# Fitting a minibinder to archaeal ribosomal protein uL23

How does a small helical protein grip a surface where oily side chains lie among charges and exposed backbone? Burying hydrocarbon is favorable, but each polar group stripped of water needs a new partner. That is the problem posed by this site on the archaeal large ribosomal subunit protein uL23.

The target sequence is: MNPSEVLKYPVSTEKAIRMMESQNKLVFIVDKKSKKADVKKAFEKAFQVKVMEVKTAISPAGIKRAYIKLSPETPALDIATQLGMM

The 73-residue binder starts as: MEELLKIAEKFIGKKEAEEAVKEAEEKYKKFKEFAKKLNLPPSEDGARIFLFVVEEMYGPEAAYAIYKEIENQ

In silico complex, binder last:
């Protein structure tokens, strides 16, 4: 899948911000049909960073969230600032 | 968002539905800006952004009820 078909929207809730600070993770709304590998590839290509791990969860309303853990060399807060989340 | 507002009012009340629509409109604008910054095609999925907002603001049960009603429309 193209990066534009996978990554929909960054999540900037209080919980998501705490994950950035404590776990070096970003939360994105992703395409429902995307897989963990698709999310990893799309994110690494879009931001030129190394992704350590992707976990996904689909809510009952059909909203897929991707939890994207970044390499320690790339603070999640730096990416969040680049996106205007902070 | 007018139809989404009417549906949401059935399950979460008028004030809460209006706040969710306002937040969803703001996030939709930011979503468009994010997509443009990365040369991504703009999304037309306002209903999904609204359901995301309802889930975040009022919980997954409210979002699911609204989602099921949208499916039945």
């Amino acid at each position: 899948m193209n990066p534009s078909e996978v990554l929909k929207y960054p999540v900037s809730t209080e919980k998501a911000i705490r994950m950035m600070e404590s776990q070096n993770k970003l939360v994105f709304i992703v395409d429902k049909k995307s897989k963990k590998a698709d999310v990893k590839k799309a994110f690494e290509k879009a931001f030129q960073v190394k992704v350590m791990e992707v976990k996904t969860a689909i809510s009952p309303a059909g909203i897929k969230r991707a939890y994207i853990k970044l390499s320690p060399e790339t603070p999640a807060l730096d990416i969040a600032t680049q996106l205007g989340m902070m | 968002m007018e139809e989404l507002l009417k549906i949401a009012e059935k399950f979460i009340g008028k004030k809460e539905a209006e706040e969710a629509v306002k937040e969803a409109e703001e996030k939709y604008k930011k979503f468009k800006e994010f997509a443009k910054k990365l040369n991504l095609p703009p999304s037309e999925d306002g209903a999904r952004i609204f359901l995301f907002v309802v889930e975040e603001m009022y919980g997954p049960e409210a979002a699911y009820a609204i989602y099921k009603e949208i499916e039945n429309q």

Nothing here has been measured at the bench: structures and effects on binding alike are computed. Each mutant is built from, and compared with, the best design so far, called the incumbent. Substitutions are always in the binder.

## Phe31 to Trp and Arg48 to Thr

Do these substitutions make a better binder? Yes, they are predicted to. The starting design cannot be placed reliably on the target. Now Trp31, in helix 2, lies against target Leu7, Lys8, Tyr9, Pro10 and Phe28 and hydrogen-bonds to the backbone of the first two. Thr48, in helix 3, only grazes target Ile29. A broad ring bearing an NH plausibly suits this patch, though removing arginine may also matter. Both substitutions stay.

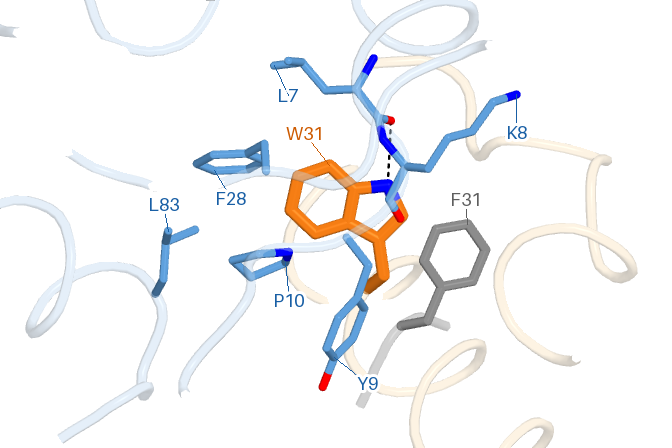
Phe31 to Trp, with the old side chain gray, the new one orange, and target Leu7, Lys8, Tyr9, Pro10, Phe28 and Leu83 blue. Here and below, any dashes link polar atoms that lie close in one sampled model; some don't hold up in repeat predictions, and the text doesn't count them.

## Leu40 to Val, Asp45 to Pro and Leu51 to Tyr

True or false: this trio costs some binding. True, predicted binding falls, and the incumbent stands. In the loop, Val40 reaches beyond target Ser4 to Pro3, Lys45 and Ala46, but Pro45 forfeits aspartate's salt bridge to target Lys8. Tyr51, in helix 3, adds target Ala61 to its Ile63 contact. The binder shifts, and Trp31 loses packing on target Leu7 and Lys8. These losses may outweigh the gains.

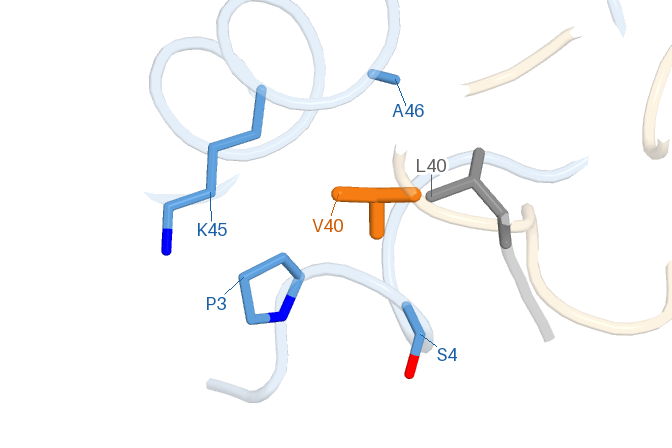
Leu40 to Val beside target Pro3, Ser4, Lys45 and Ala46.

## Leu40 to Val and Glu44 to Ala

Is binding enhanced in this loop mutant? Yes, in the model, and it becomes the incumbent. Val40 meets target Ser4 as leucine does, while position 44 has no lasting contact either way. The benefit may be indirect: binder Ile49 now rests on target Tyr9, and binder Glu56 forms a salt bridge with target Arg65.

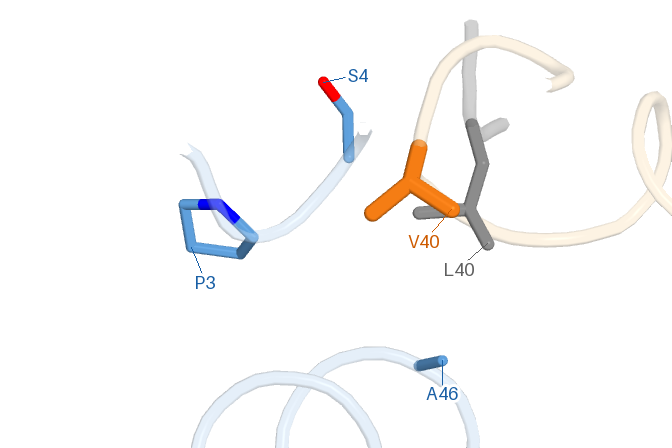
Leu40 to Val near target Pro3, Ser4 and Ala46.

## Trp31 to Tyr and Leu51 to Val

What is your verdict on this pair: help, hindrance or neither? A large predicted hindrance, so both are dropped. Tyr31 keeps target Lys8 and Tyr9 but loses Leu7, Pro10, Phe28 and the backbone hydrogen bond. Val51 still touches target Ile63, making poorer coverage around position 31 the likelier cause.

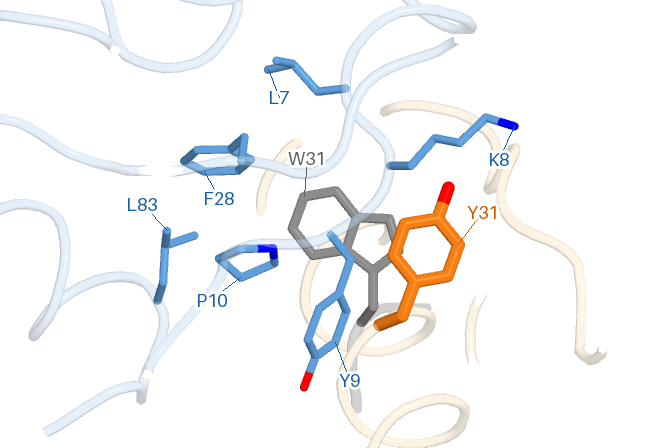
Trp31 to Tyr with target Leu7 through Pro10 and Phe28.

## Phe34 to Tyr

If this added hydroxyl were the only difference, would binding stay the same? No, it is expected to decrease, so Phe34 remains. This helix 2 ring trades target Phe47 and Gln82 for Gly84, keeping Leu83. The hydroxyl may be awkward to bury among largely oily neighbors.

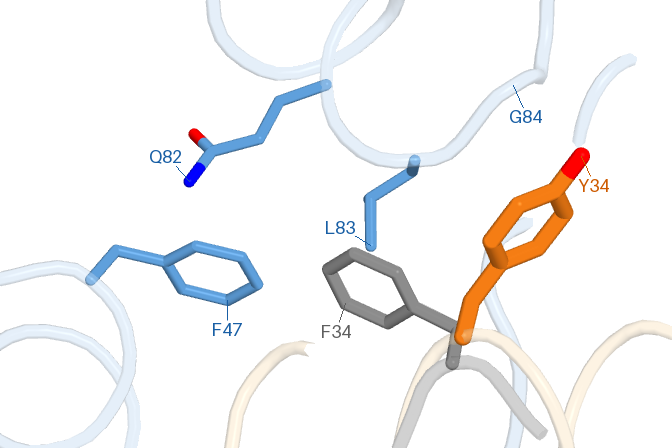
Phe34 to Tyr among target Phe47, Gln82, Leu83 and Gly84.

## Ser43 to Gln

Could this loop substitution weaken the interaction? Unlikely; it is predicted to strengthen it, and is kept. Serine hydrogen-bonds to target Lys8, whereas Gln43 nestles against target Ser4 and makes a backbone-to-backbone hydrogen bond with it. Binder Asn39 and Pro42 also gain contacts, suggesting a better seated loop.

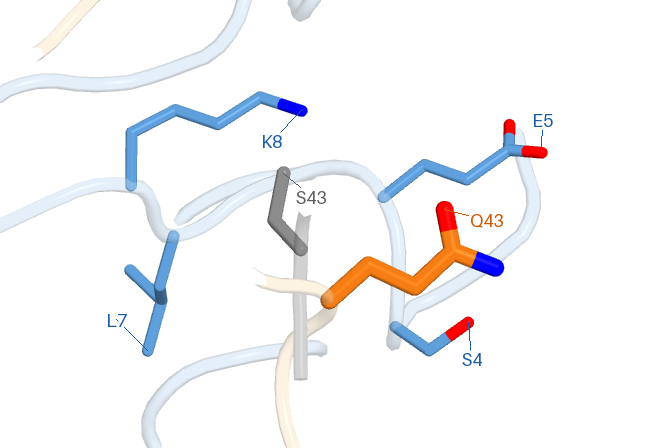
Ser43 to Gln beside target Ser4, Glu5, Leu7 and Lys8.

## Leu38 to Ile and Pro60 to Glu

Does this pair make a better binder? No, a worse one by prediction, and neither is kept. Ile38, in helix 2, holds target Phe47 but loses Ala46, and neighboring binder Asn39 loses hydrogen bonds to the target backbone. Glu60, in helix 4, merely brushes the target's own Pro60, apparently offering little in return.

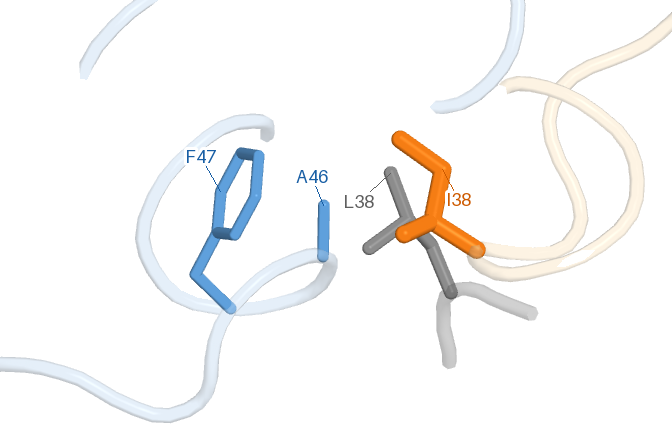
Leu38 to Ile with target Ala46 and Phe47.

## Ile49 to Lys and Phe52 to Trp

True or false: these helix 3 substitutions cost binding. True, and the computed loss is large. In the incumbent, which stays, both residues touch target Tyr9, and Phe52 also covers target Val11 and Ile29. The mutant has no dependable bound arrangement. A charge near this oily patch, extra bulk, or both could be responsible.

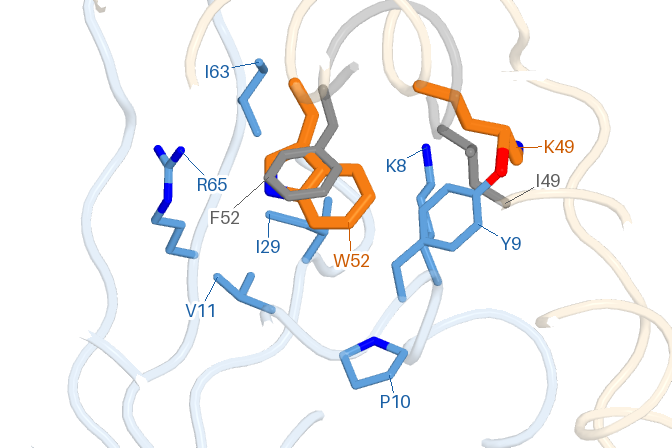
Phe52 to Trp and Ile49 to Lys near target Tyr9, Val11 and Ile29.

## Gln43 to Ile and Phe52 to Glu

Is binding enhanced in this mutant? No, it is predicted to be greatly diminished, and the mutant is discarded. The model can no longer place the binder with confidence. Glutamate would bring a charge against nonpolar target Val11 and Ile29, while Ile43 might unsettle the loop at target Ser4.

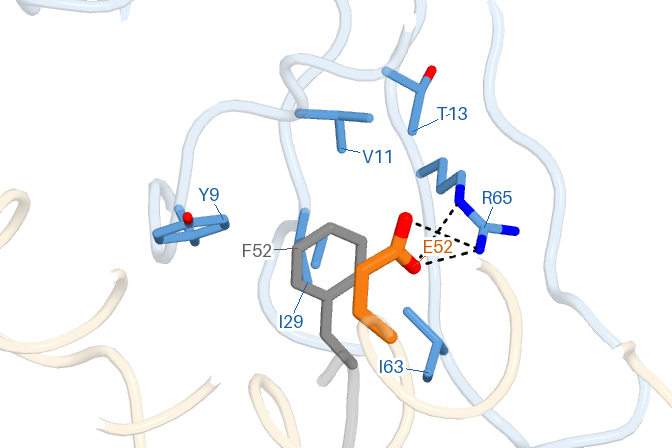
Phe52 to Glu near target Tyr9, Val11, Ile29 and Arg65.

## Trp31 to His and Tyr64 to Glu

Would you call these a help, a hindrance or neither? A severe hindrance in the model, so the incumbent holds. His31 preserves the hydrogen bond to the backbone of target Lys8, but its packing shrinks to target Tyr9. Glu64, in helix 4, still meets target Pro60. The hydrogen bond seems insufficient when both positions give up aromatic surface.

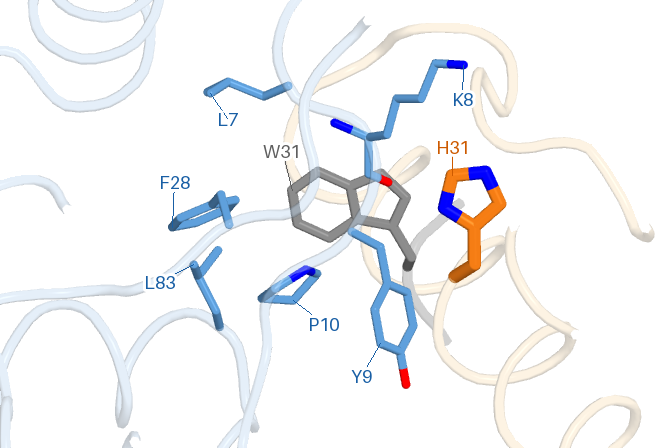
Trp31 to His with target Lys8, Tyr9, Pro10, Phe28 and Leu83.

## Ile49 to Val and Tyr64 to Leu

With only these differences, would binding remain the same? No, predicted binding drops sharply, and both are rejected. Val49 retains target Tyr9, and Leu64 retains target Pro60 while adding Ala61. Binder Glu55 loses its hydrogen bond to target Ser59, but the contacts hardly explain so large a fall.

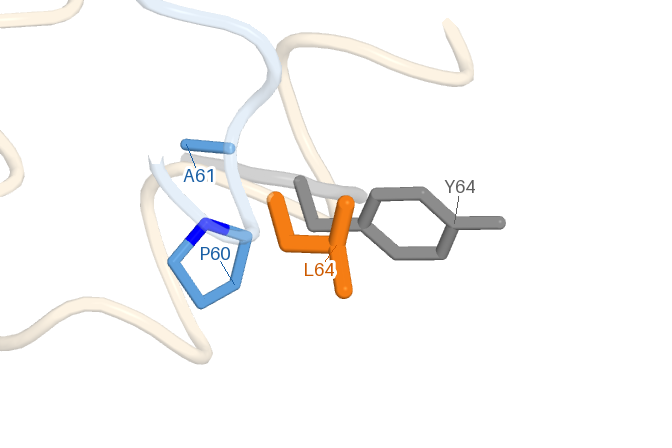
Tyr64 to Leu beside target Pro60 and Ala61.

## Phe52 to Ala

Could this substitution weaken the interaction? Yes, it is expected to weaken it greatly, so Phe52 stays. The ring's packing on target Tyr9, Val11 and Ile29 gives way to glancing contacts. Binder Glu55 also loses target Ile63, and binder Glu56 its salt bridge to target Arg65. In this incumbent, little seems to compensate for the missing ring.

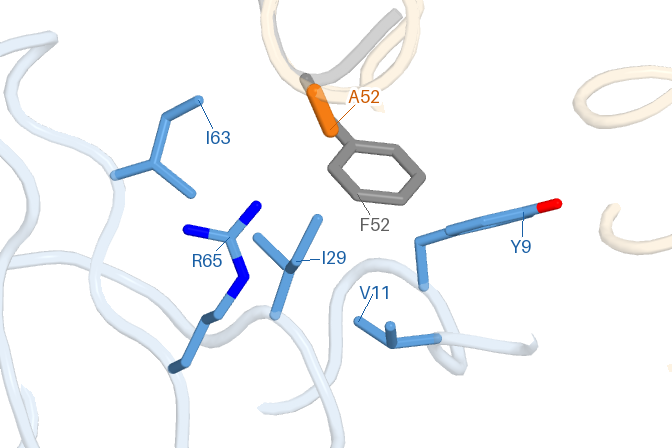
Phe52 to Ala with target Tyr9, Val11, Ile29, Ile63 and Arg65.

## Trp31 to Ala, Pro60 to Glu and Tyr67 to Lys

Do these three make a better binder? Yes, according to the model, and all are carried forward. Ala31 touches only target Tyr9, but binder Phe34 leaves target Phe47 and Gln82 for Leu7, Lys8 and Tyr9. Alanine may open room for a replacement ring, as tyrosine and histidine do not.

In helix 4, Glu60 gains contact with target Pro60. Lys67 keeps target Ala61 but swaps a hydrogen bond to target Lys32 for a like-charge encounter. No single substitution can take the credit.

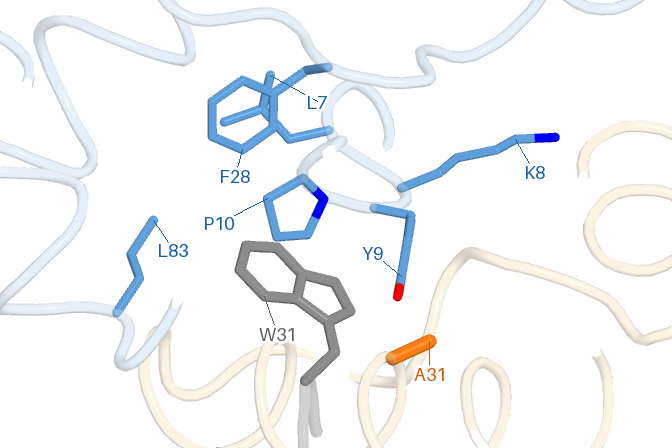
Trp31 to Ala with target Leu7 through Pro10 and Phe28.

## Tyr64 to Met and Lys67 to Val

True or false: this pair costs binding. True, the predicted loss is heavy, and the incumbent remains. Met64 keeps target Pro60, and Val67 keeps target Ala61 while removing the like charge near target Lys32. These contacts do not explain the result, although every replacement of Tyr64 so far accompanies a steep decline.

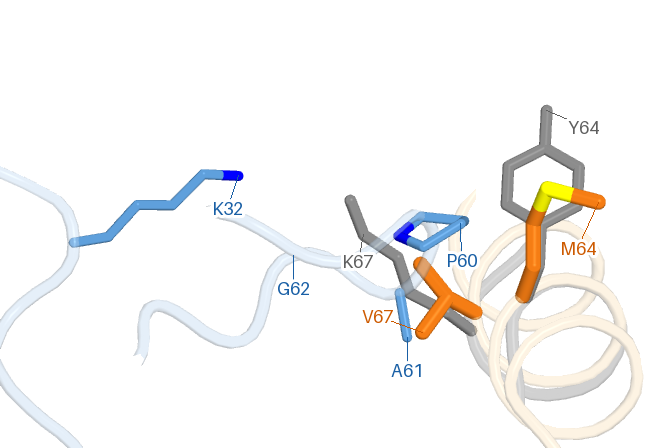
Lys67 to Val and Tyr64 to Met near target Lys32, Pro60, Ala61 and Gly62.

## Phe52 to Ser and Glu56 to Leu

Is binding enhanced by these helix 3 substitutions? No, computed binding is much diminished, with no convincing complex, and neither is adopted. Serine lacks the ring that covers target Tyr9, Val11 and Ile29, and leucine cannot form a salt bridge with target Arg65. Losing both features is probably too much.

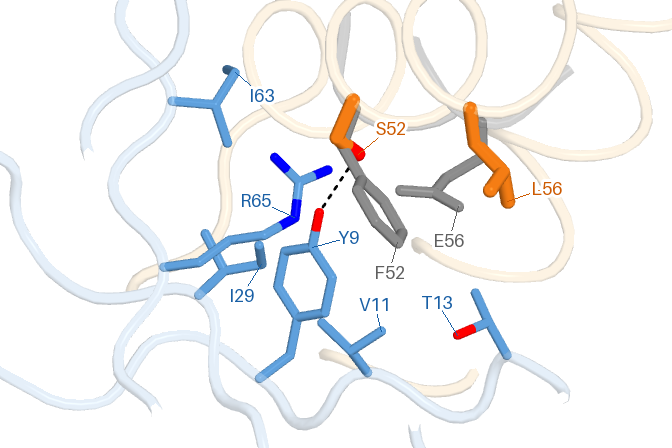
Phe52 to Ser and Glu56 to Leu near target Tyr9, Val11, Thr13, Ile29 and Arg65.

## Leu38 to Ile, Leu51 to Phe and Phe52 to Ala

What is your verdict here: help, hindrance or neither? A predicted help, giving a new incumbent. Ile38 keeps target Ala46 and Phe47, Phe51 keeps target Ile63, and Ala52 only skims the surface. Binder Ala44 gains target Tyr9, and binder Lys67 no longer sits near target Lys32.

Ile38 and Ala52 both appear in earlier losing mutants, so context matters. Perhaps a ring at 51 offsets the one removed at 52, but the incumbent has also changed since then, and the contacts leave the cause open.

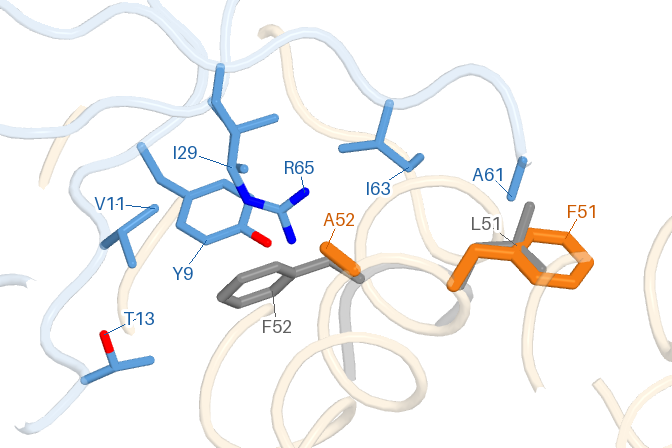
Phe52 to Ala and Leu51 to Phe near target Tyr9, Ile29, Ile63 and Arg65.

## Val40 to Leu and Glu55 to Leu

If only these two changed, would binding stay the same? No, it is predicted to fall steeply, with no reliable placement, so both are dropped. Glu55, in helix 3, hydrogen-bonds to target Ser59 and pairs with target Arg65; leucine can do neither. Since Leu40 sits against target Ser4 in an earlier incumbent, suspicion falls mainly on position 55.

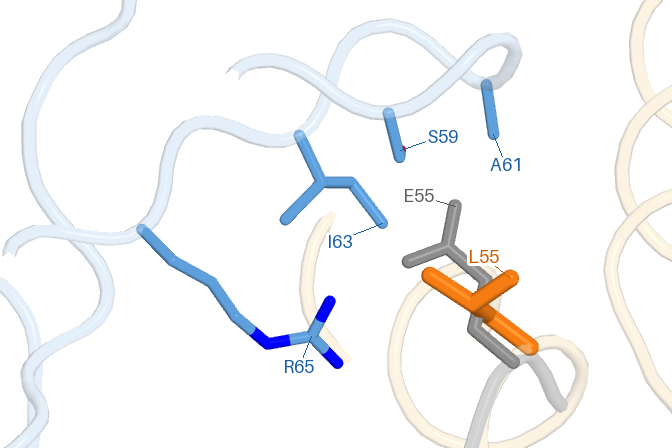
Glu55 to Leu beside target Ser59, Ala61, Ile63 and Arg65.

## Ala47 to Val

Could this helix 3 substitution weaken the interaction? Unlikely; modelled binding stays similar, and the incumbent is retained. Neither side chain makes lasting contact with the target, so the added bulk presumably has nothing there to grip or disturb.

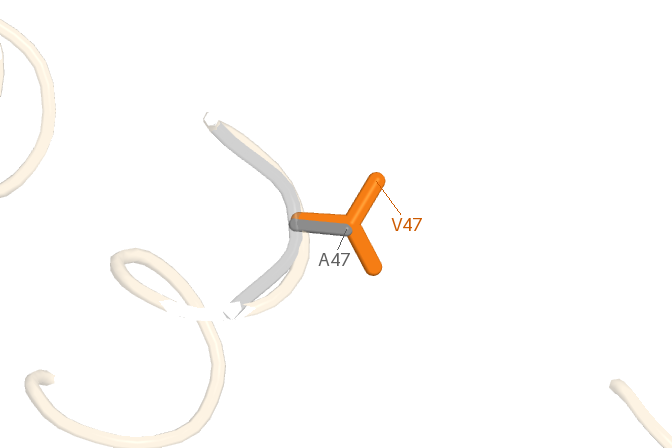
Ala47 to Val, with no target residue near enough to draw.

## Glu26 to Lys and Ala47 to Val

Does this pair make a better binder? No, it is predicted to be about the same, and is not adopted. Neither position engages the target steadily, which may be why reversing a charge in helix 2 matters little. Binder Lys67 again approaches target Lys32, without evident cost.

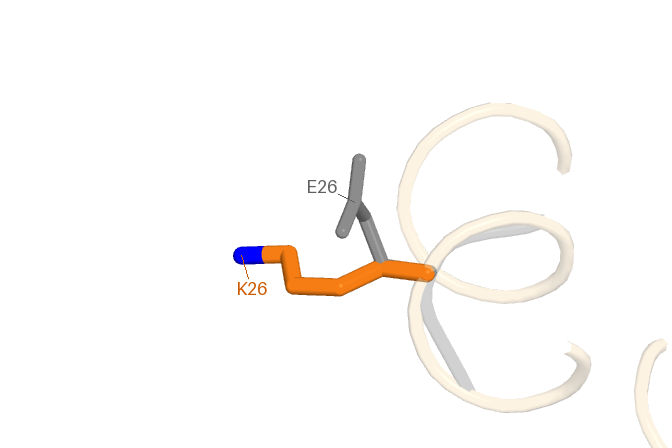
Glu26 to Lys, with no target residue close enough to show.

## What this target wants

The best design overall is the mutant that introduces Ile38, Phe51 and Ala52. It inherits Ala31, Val40, Gln43, Ala44, Thr48, Glu60 and Lys67, has a confidently modelled interface, and is predicted to bind far better than the start.

Its sequence is: MEELLKIAEKFIGKKEAEEAVKEAEEKYKKAKEFAKKINVPPQADGATIFFAVVEEMYGEEAAYAIKKEIENQ

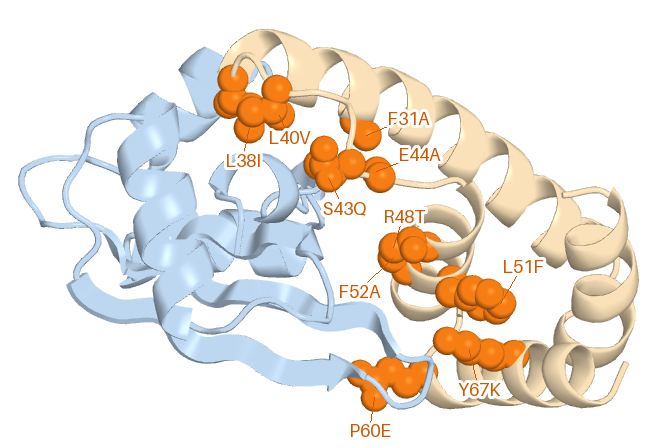
The whole final complex, with the target pale blue, the binder pale orange and side chains that differ from the start as orange spheres.

The predictions favor an aromatic ring over target Leu7 through Pro10 and Phe28, supplied by binder Trp31, or by Phe34 when residue 31 is alanine. Around it they favor hydrophobic side chains: Ile38 on target Ala46 and Phe47, Ile49 on target Tyr9, and Phe51 on target Ile63. In the loop, Val40 and Gln43 settle against target Ser4.

They also favor glutamates at binder positions 55 and 56 facing target Arg65, with Glu55 bonding to target Ser59, and apparently Tyr64 against target Pro60. Binder Lys37 and Lys67 add hydrogen bonds to the target backbone.

The predictions discourage tyrosine at 34, at least alongside Trp31. Less certainly, because the substitutions come in groups, they discourage tyrosine or histidine at 31, proline at 45, charge at 49 or 52, and replacing Glu55, Glu56 or Tyr64. Alanine at 52 fares well only with other changes, so judge each side chain together with its neighbors.